# Antibody variants against a Pcc1-like subunit

The target is a KEOPS complex Pcc1-like subunit from an unclassified Methanoregula, and the binder is an antibody Fv. All structures and binding effects here come from computational prediction, not measurement.

Target: MQIEGTISTTHERAGCVADALRPDNLSSMETRAEGDRVITTISGRQVRSVIATVDDYLMNLAIAEDACSVSPHTAGAGRTRPAGKQEPR

Starting design: VH: EVKLVESGGGLVQPGGSRKLSCAASGFTFSNEAMAWVRQAPGKGPEWVAFITGRSGREYYADTVTGRFTISRENAKNTLYLEMSSLRSEDTAMYYCARSTFDRRTRIPFDYWGQGTSVTVSS VL: DVVMTQTPLSLPVSLGDQASISCRSSQSLEESYWSNAVHWYLQKPGQSPKLLIYKVSNRASGVPDRFSGSGSGTDFTLKISRVEAEDLGVYFCSQRFRGRYTFGGGTKLEIK

This is the structural model for those sequences.
């Protein structure tokens, strides 16, 4: 049996977040940015493996979102880091 | 360069409380996840707690859940660990550690402070 | 929780020897997101741990190429092709599974 799921989250710097997540993906995962959304598909044969993957993906998502943020006191400096933060799904 | 400096350790009675601080510099603190890791003499490190950057999500080891609280003050570039109901097995060197984004990957605990010692003894 | 077991506990070597340090997890890390990401640290006497290898085989900045890591599933290995005096100390492996980090108990690399 194959289990498939999609996680879609909204971010000000969706491209930055997607690029930060993709190198950590398993071969069963695909991550892309569309506009202000990060969209990740996860598949697997075992519920436990999918749940564990989702748990650690969401932790990395929060880390990536924060790393892609721009500090309020350095806003507009032209840095590679994004502004603000967003709620995950 | 990256610097992490812990303080607030010392001798504490069992059942007591203590608050540790970690002063960070050399990086954008609010963007980086942070952790506390402790090490008893002669033992391997034991992860204690982890907190994400601006999003502030907290994770705890089972051994400290309900007794310890990780927090951060991003405006002051400072990480905290509030410890309560201390036990002799909490005796250790407590390190502040950074988990960072590299362009290609997440690297947990890429920089560690020098540590602050906590001794729980009657 | 995942337990990381290191062997040997102590590894006496002569300078210039090859050294091999093993880390085994209590359950397979291969099919979980980021859990096949075992990391290695070196702690020299009187110092805090320093990152050596991340995500199984990637050397941290400034780490010489005589250090290499490999492994998958439950079995992970750190190798040193030619031990130098600066390599002496205690080596720890670590991993993350479902938001929880664990470390091995350590392997002391010391002079024979």
């Amino acid at each position: 049996m194959q289990i498939e799921g999609t996680i879609s989250t909204t971010h000000e710097r969706a491209g930055c977040v997607a690029d930060a997540l993709r190198p950590d993906n398993l071969s069963s995962m695909e991550t892309r940015a569309e506009g202000d959304r990060v969209i990740t598909t996860i598949s697997g044969r075992q519920v436990r493996s999918v749940i564990a993957t989702v748990d650690d993906y969401l932790m990395n998502l929060a880390i990536a979102e924060d790393a892609c943020s721009v500090s309020p006191h350095t806003a507009g400096a032209g840095r590679t880091r994004p502004a603000g933060k967003q709620e995950p799904r | 360069e990256v610097k992490l400096v812990e303080s607030g350790g010392g001798l504490v009675q069992p059942g007591g409380s203590r608050k540790l601080s970690c002063a960070a510099s050399g990086f954008t603190f609010s963007n980086e996840a942070m952790a506390w890791v402790r090490q008893a003499p002669g033992k391997g490190p034991e992860w204690v707690a982890f907190i994400t950057g601006r999003s502030g999500r907290e994770y705890y080891a089972d051994t400290v859940t309900g007794r310890f609280t990780i927090s951060r003050e991003n405006a002051k570039n400072t990480l905290y660990l509030e410890m309560s109901s201390l036990r002799s097995e909490d005796t250790a060197m407590y390190y502040c550690a950074r988990s960072t984004f590299d362009r290609r990957t997440r690297i947990p605990f890429d920089y560690w402070g020098q540590g602050t010692s906590v001794t729980v003894s009657s | 929780d995942v337990v990381m077991t290191q062997t040997p506990l102590s590894l006496p070597v002569s300078l210039g020897d090859q050294a091999s340090i093993s880390c085994r997890s209590s359950q397979s890390l291969e099919e979980s997101y980021w859990s096949n990401a075992v990391h290695w640290y070196l702690q020299k006497p009187g110092q805090s741990p320093k990152l050596l290898i991340y995500k199984v085989s990637n050397r941290a900045s400034g780490v010489p190429d005589r250090f290499s890591g490999s492994g998958s599933g439950t079995d992970f290995t750190l190798k040193i092709s030619r031990v130098e005096a600066e390599d002496l100390g205690v080596y720890f492996c670590s991993q993350r599974f479902r938001g929880r980090y664990t470390f091995g108990g350590g392997t002391k690399l010391e002079i024979k």

H: and L: mark the binder's heavy and light chains, each numbered sequentially; unprefixed residues belong to the target.

The starting design lies along the target's helical stretch from Ala52 to Ser69. CDR-L3 meets Asp55 and Asp56, L:Tyr33 reaches Asn60, and CDR-H2 covers Met59, Ala62 and Ile63 while hydrogen-bonding to Asp66.

## Variant 1

Under tyrosine in place of H:Phe101 and histidine in place of L:Phe97, predicted affinity moves sharply downward. The phenylalanines rest on Ala20 and Ala67, and on Ala52, respectively. Polar rings may suit these methyl groups poorly, but the variant has no reliable pose to show it.

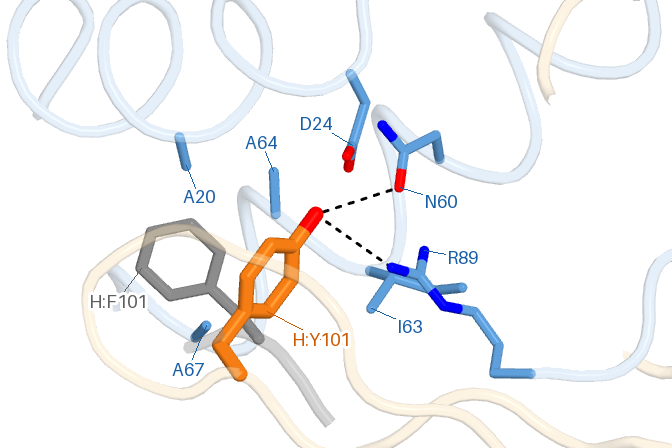
Tyrosine in place of H:Phe101 near Ala20, Ile63 and Ala67, with the old side chain gray, the new one orange and target residues blue. The close-ups each come from a single predicted structure, whose polar contacts are dashed; only those that persist from model to model count as bonds in the text.

## Variant 2

For binding, isoleucine in place of H:Arg57, arginine in place of L:Tyr33 and proline in place of L:Arg96 are together predicted to be highly detrimental. The originals supply packing on Ala62, broad aromatic contact, two hydrogen bonds to Asn60 and a salt bridge to Asp56. No dependable pose emerges, and the three effects cannot be separated.

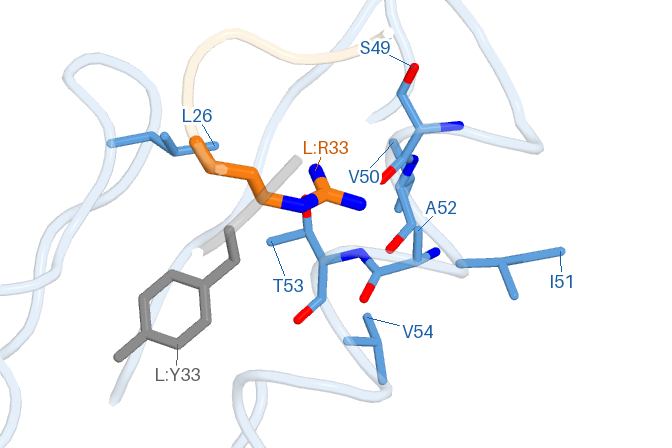
Arginine in place of L:Tyr33, overlaid on the earlier pose near Leu26, Ala52 and Thr53.

## Variant 3

With leucine in place of H:Tyr59, methionine in place of L:Ser32 and leucine in place of L:Arg98, the modelled complex seems more loosely bound. L:Leu98 keeps Ala52 but loses the salt bridge to Asp55 and the backbone hydrogen bond to Asp56. H:Leu59 only grazes Met59, where tyrosine packed, and position L:32 stays peripheral. The pose shifts, and either loss could contribute.

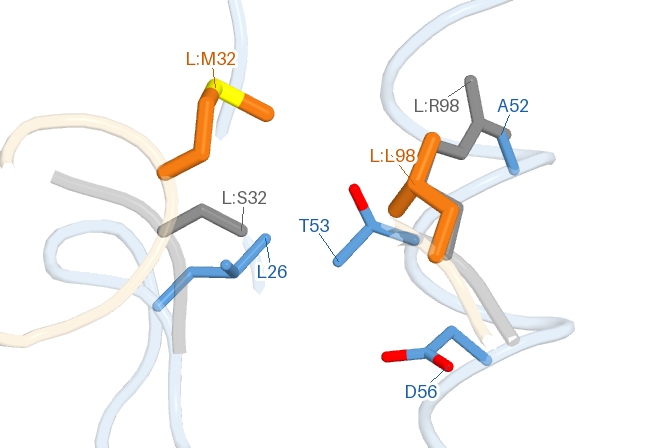
Leucine in place of L:Arg98 and methionine in place of L:Ser32 near Leu26, Ala52 and Asp56, with the old binder overlaid on the new pose.

## Variant 4

If you put leucine in place of H:Ser55 and glycine in place of L:Ser32, predicted binding goes down steeply. H:Ser55 hydrogen-bonds to Asp66 through both backbone and side chain, and leucine lacks the hydroxyl. Glycine might also loosen CDR-L1. Without a trustworthy pose, both explanations are conjecture.

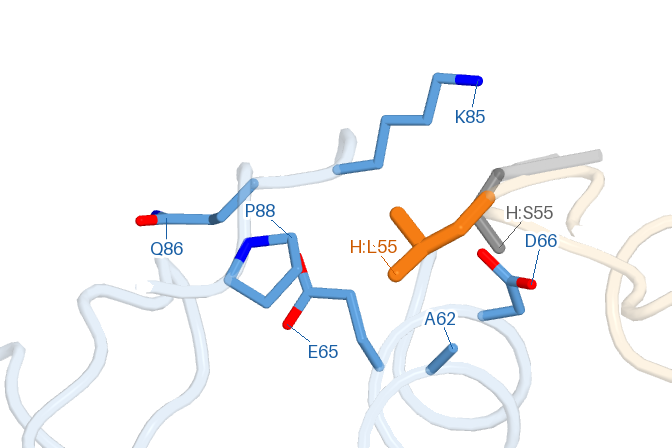
Leucine in place of H:Ser55, overlaid on the earlier pose near Ala62, Glu65 and Asp66.

## Variant 5

Under tyrosine in place of L:Ser32, predicted affinity hardly moves. Serine brushes Leu26 and Thr53, whereas the ring settles against Ser49 and Ala52 in a shifted pose. This edge seems to accept bulk without rewarding it, and the starting design remains the running best.

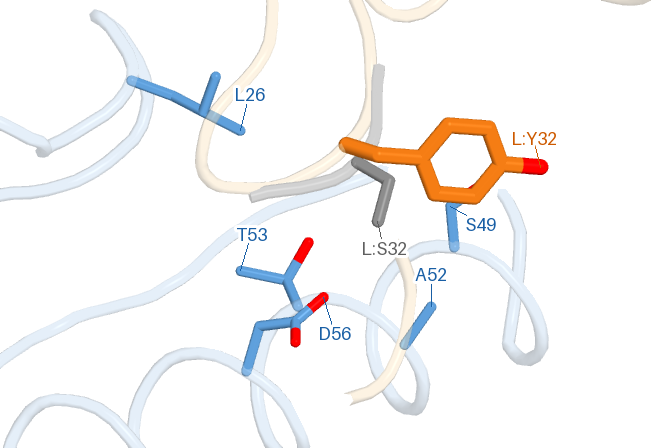
Tyrosine in place of L:Ser32 near Leu26, Ser49 and Ala52.

## Variant 6

Glycine in place of H:Asn31 is predicted to be beneficial for binding. Asparagine packs on Ala67, while glycine only skims Asp66, Ala67 and Val70. H:Thr28 gains contact with Val70, and H:Arg54 leaves Ser69. Removing a polar side chain may let CDR-H1 settle better against this nonpolar patch. This variant becomes the running best.

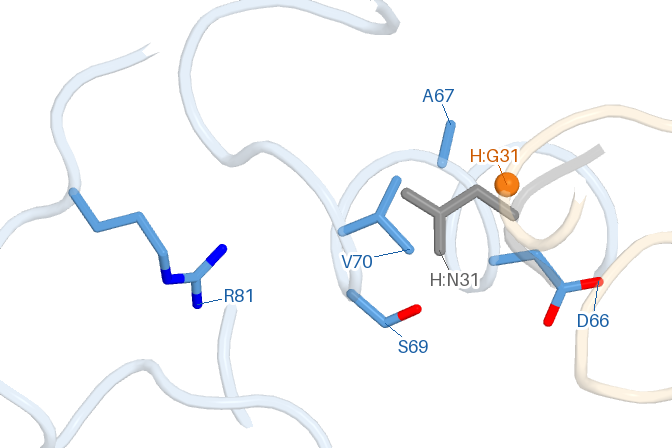
Glycine in place of H:Asn31 near Asp66, Ala67 and Val70.

## Variant 7

With proline in place of H:Gly53, arginine in place of L:Glu30 and valine in place of L:Tyr101, the modelled complex seems far more loosely bound. H:Gly53 makes a backbone hydrogen bond to Asp66, which proline, lacking an amide hydrogen, could not donate. L:Tyr101 packs on Met59, and L:Glu30 has no lasting contact. The new pose is too uncertain to single out a cause.

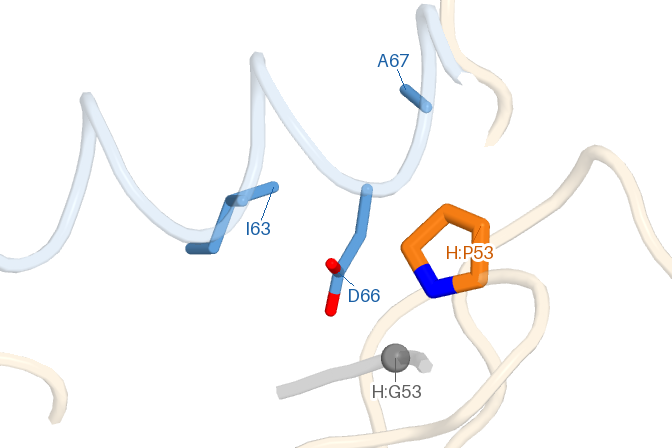
Proline in place of H:Gly53 near Ile63, Asp66 and Ala67.

## Variant 8

If you put threonine in place of H:Ser30, isoleucine in place of L:Arg96 and alanine in place of L:Gly99, predicted binding goes up. L:Ile96 gives up arginine's bonds to Asp56 and Asn60 but still packs on Met59. L:Ala99 joins it there, keeping its backbone bond to Asp56, while H:Thr30 makes only glancing contact.

As the pose shifts, L:Trp34 gains a hydrogen bond to Asp56 and L:Lys55 loses its salt bridge to Asp24. Nonpolar cover for Met59 may outweigh the lost charge pairs, though no change is isolated. All three enter the running best.

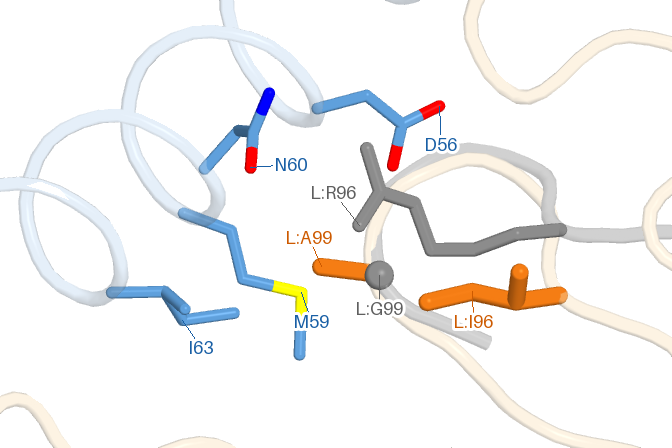
Isoleucine in place of L:Arg96 and alanine in place of L:Gly99 near Asp56, Met59 and Asn60.

## Variant 9

Under serine in place of H:Thr52 and valine in place of H:Phe101, predicted affinity stays about level. Serine loosens the contact with Ala62, and valine merely brushes Ile63, where phenylalanine covered Ile63, Ala67 and Ala75. The pose shifts, and the contacts do not explain why these losses cost so little. Neither change is kept.

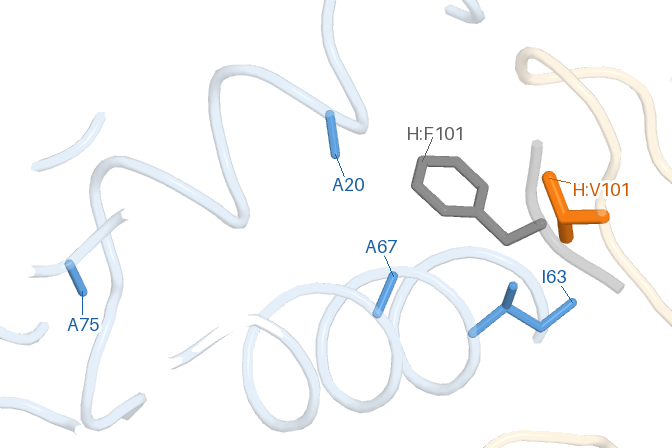
Valine in place of H:Phe101 near Ile63, Ala67 and Ala75.

## Variant 10

For binding, lysine in place of H:Arg106 with isoleucine in place of L:Arg98 is predicted to be detrimental. Lysine preserves the salt bridge to Asp24 but drops the hydrogen bond to Asn60. Isoleucine retains the backbone bond to Asp56 but cannot pair with Asp55's charge, and neighbouring CDR-L3 residues lose contact with Ala52 and Met59. As in variant 3, the Asp55 salt bridge is a plausible but unisolated factor.

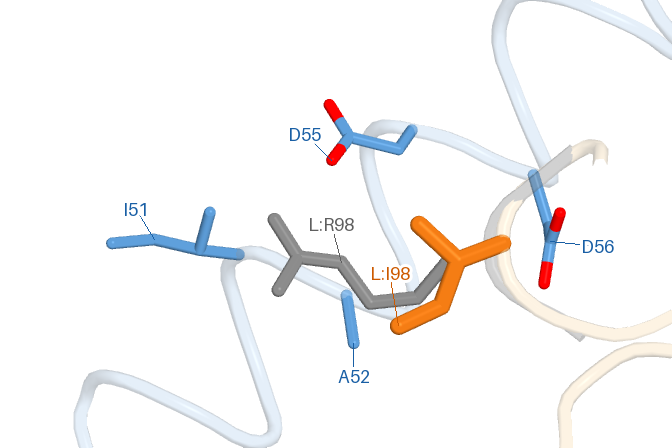
Isoleucine in place of L:Arg98 near Ala52, Asp55 and Asp56.

## Variant 11

With isoleucine in place of H:Phe50 and glycine in place of L:Ser32, the modelled complex seems much more loosely bound. Isoleucine still packs on Met59 and glycine still grazes Leu26. H:Thr52 loses Ala62, while L:Tyr33 gains Asp24 and Asn25. These modest differences do not account for so large a drop.

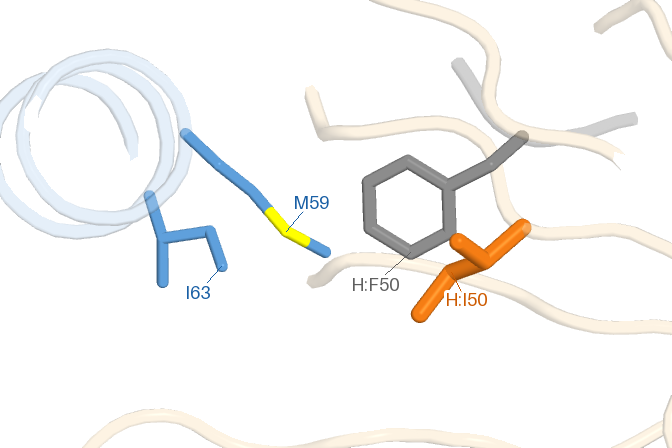
Isoleucine in place of H:Phe50 near Met59 and Ile63.

## Variant 12

If you put threonine in place of H:Ser55 and threonine in place of L:Ala99, predicted binding goes up. H:Thr55 preserves both hydrogen bonds to Asp66 and adds packing on Ala62, Glu65 and Asp66. L:Thr99 keeps Met59 and the backbone bond to Asp56 while reaching Asp55. In the shifted pose, H:Arg103 gains Pro23 and Gly78, and H:Arg106 loses its bond to Asn60. Slightly larger side chains may fill space without sacrificing the Asp56 and Asp66 bonds. The pair joins the running best.

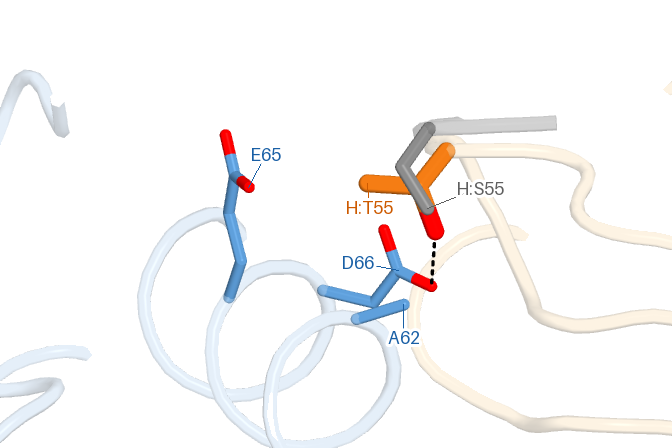
Threonine in place of H:Ser55 near Ala62, Glu65 and Asp66.

## Variant 13

Under tryptophan in place of H:Phe50, arginine in place of H:Thr52 and leucine in place of H:Gly53, predicted affinity falls sharply. The originals sit against Met59, Ile63, Ala62 and Asp66. Enlarging all three probably crowds CDR-H2 against the helix, although no credible pose is available to check.

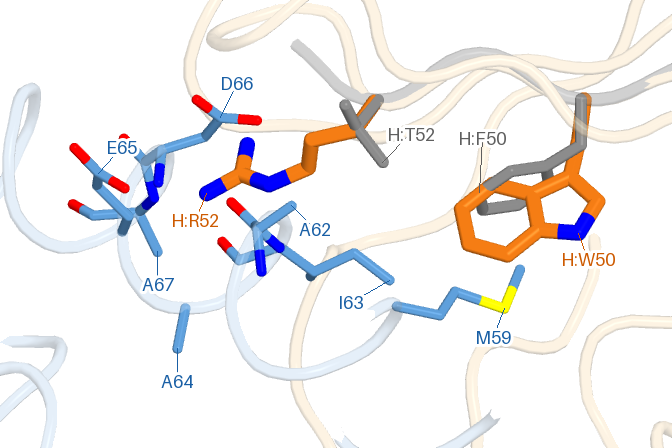
Arginine in place of H:Thr52 and tryptophan in place of H:Phe50, overlaid on the earlier pose near Met59, Ala62, Ile63 and Asp66.

## Variant 14

Alanine in place of L:Ser32 is predicted to be roughly neutral for binding. Both residues only skim Leu26, and small gains and losses occur elsewhere. The serine hydroxyl appears dispensable, but the change is not adopted.

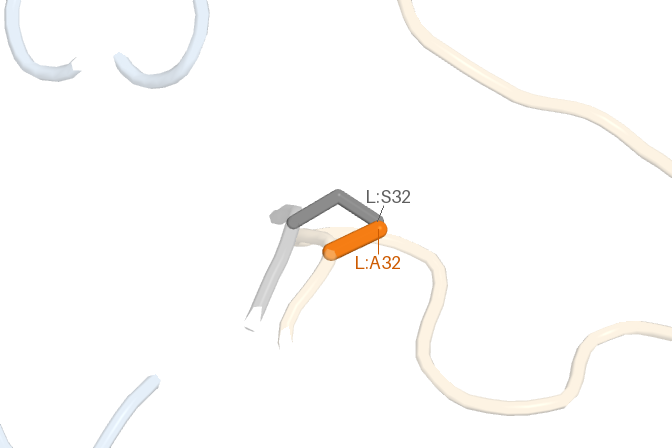
Alanine in place of L:Ser32, with no target residue near enough to draw.

## Variant 15

With asparagine in place of H:Asp102, the modelled complex seems about as tightly bound. Aspartate packs on Thr80 and hydrogen-bonds to the Arg81 backbone, whereas asparagine holds no steady contact in the shifted pose. This attachment to the target's C-terminal tail seems to contribute little, and the running best stands.

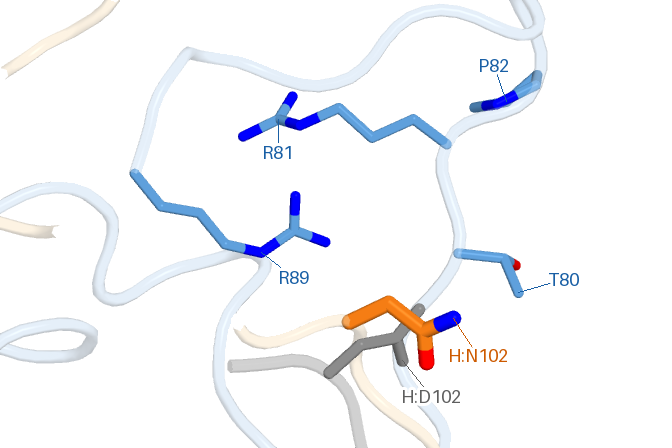
Asparagine in place of H:Asp102 near Thr80, Arg81 and Pro82.

## What the predictions favor

The overall best is variant 12, carrying H:Thr30, H:Gly31, H:Thr55, L:Ile96 and L:Thr99. Its interface is confidently modelled, and it is predicted to bind far better than the starting design.

Final design: VH: EVKLVESGGGLVQPGGSRKLSCAASGFTFTGEAMAWVRQAPGKGPEWVAFITGRTGREYYADTVTGRFTISRENAKNTLYLEMSSLRSEDTAMYYCARSTFDRRTRIPFDYWGQGTSVTVSS VL: DVVMTQTPLSLPVSLGDQASISCRSSQSLEESYWSNAVHWYLQKPGQSPKLLIYKVSNRASGVPDRFSGSGSGTDFTLKISRVEAEDLGVYFCSQIFRTRYTFGGGTKLEIK

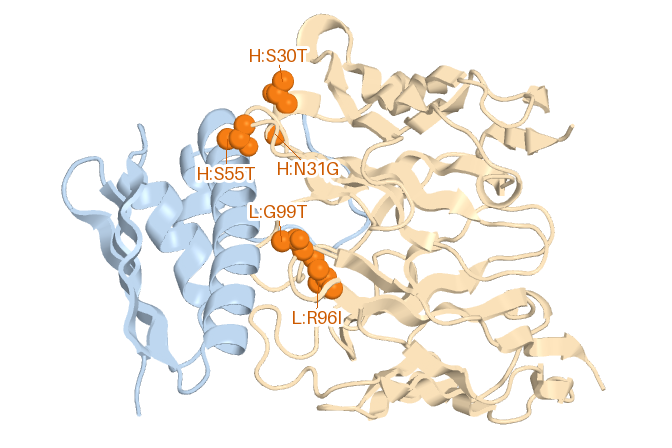
The final complex, with the target pale blue, the binder pale orange and side chains that differ from the start as orange spheres.

The predictions favor nonpolar cover along the helix, flanked by polar partners for its aspartates. H:Phe50, H:Tyr59, L:Ile96 and L:Thr99 enclose Met59, while L:Tyr33 and L:Trp34 hydrogen-bond to Asn60 and Asp56. At one end, Asp66 suits a compact CDR-H2, with glycine at H:53 and a small hydroxyl side chain at H:55, beside glycine at H:31. At the other, L:Arg98 pairs with Asp55, and CDR-L3 backbone bonds satisfy Asp56 without needing a salt bridge.

The changes to avoid, each tested only alongside others, are bulk or proline at H:52, H:53 and H:55, aliphatic replacements for H:Phe50 or L:Arg98, polar rings at H:101 and L:97, and glycine at L:32. Tyrosine or alanine at L:32 and the tail contact of H:Asp102 make little predicted difference.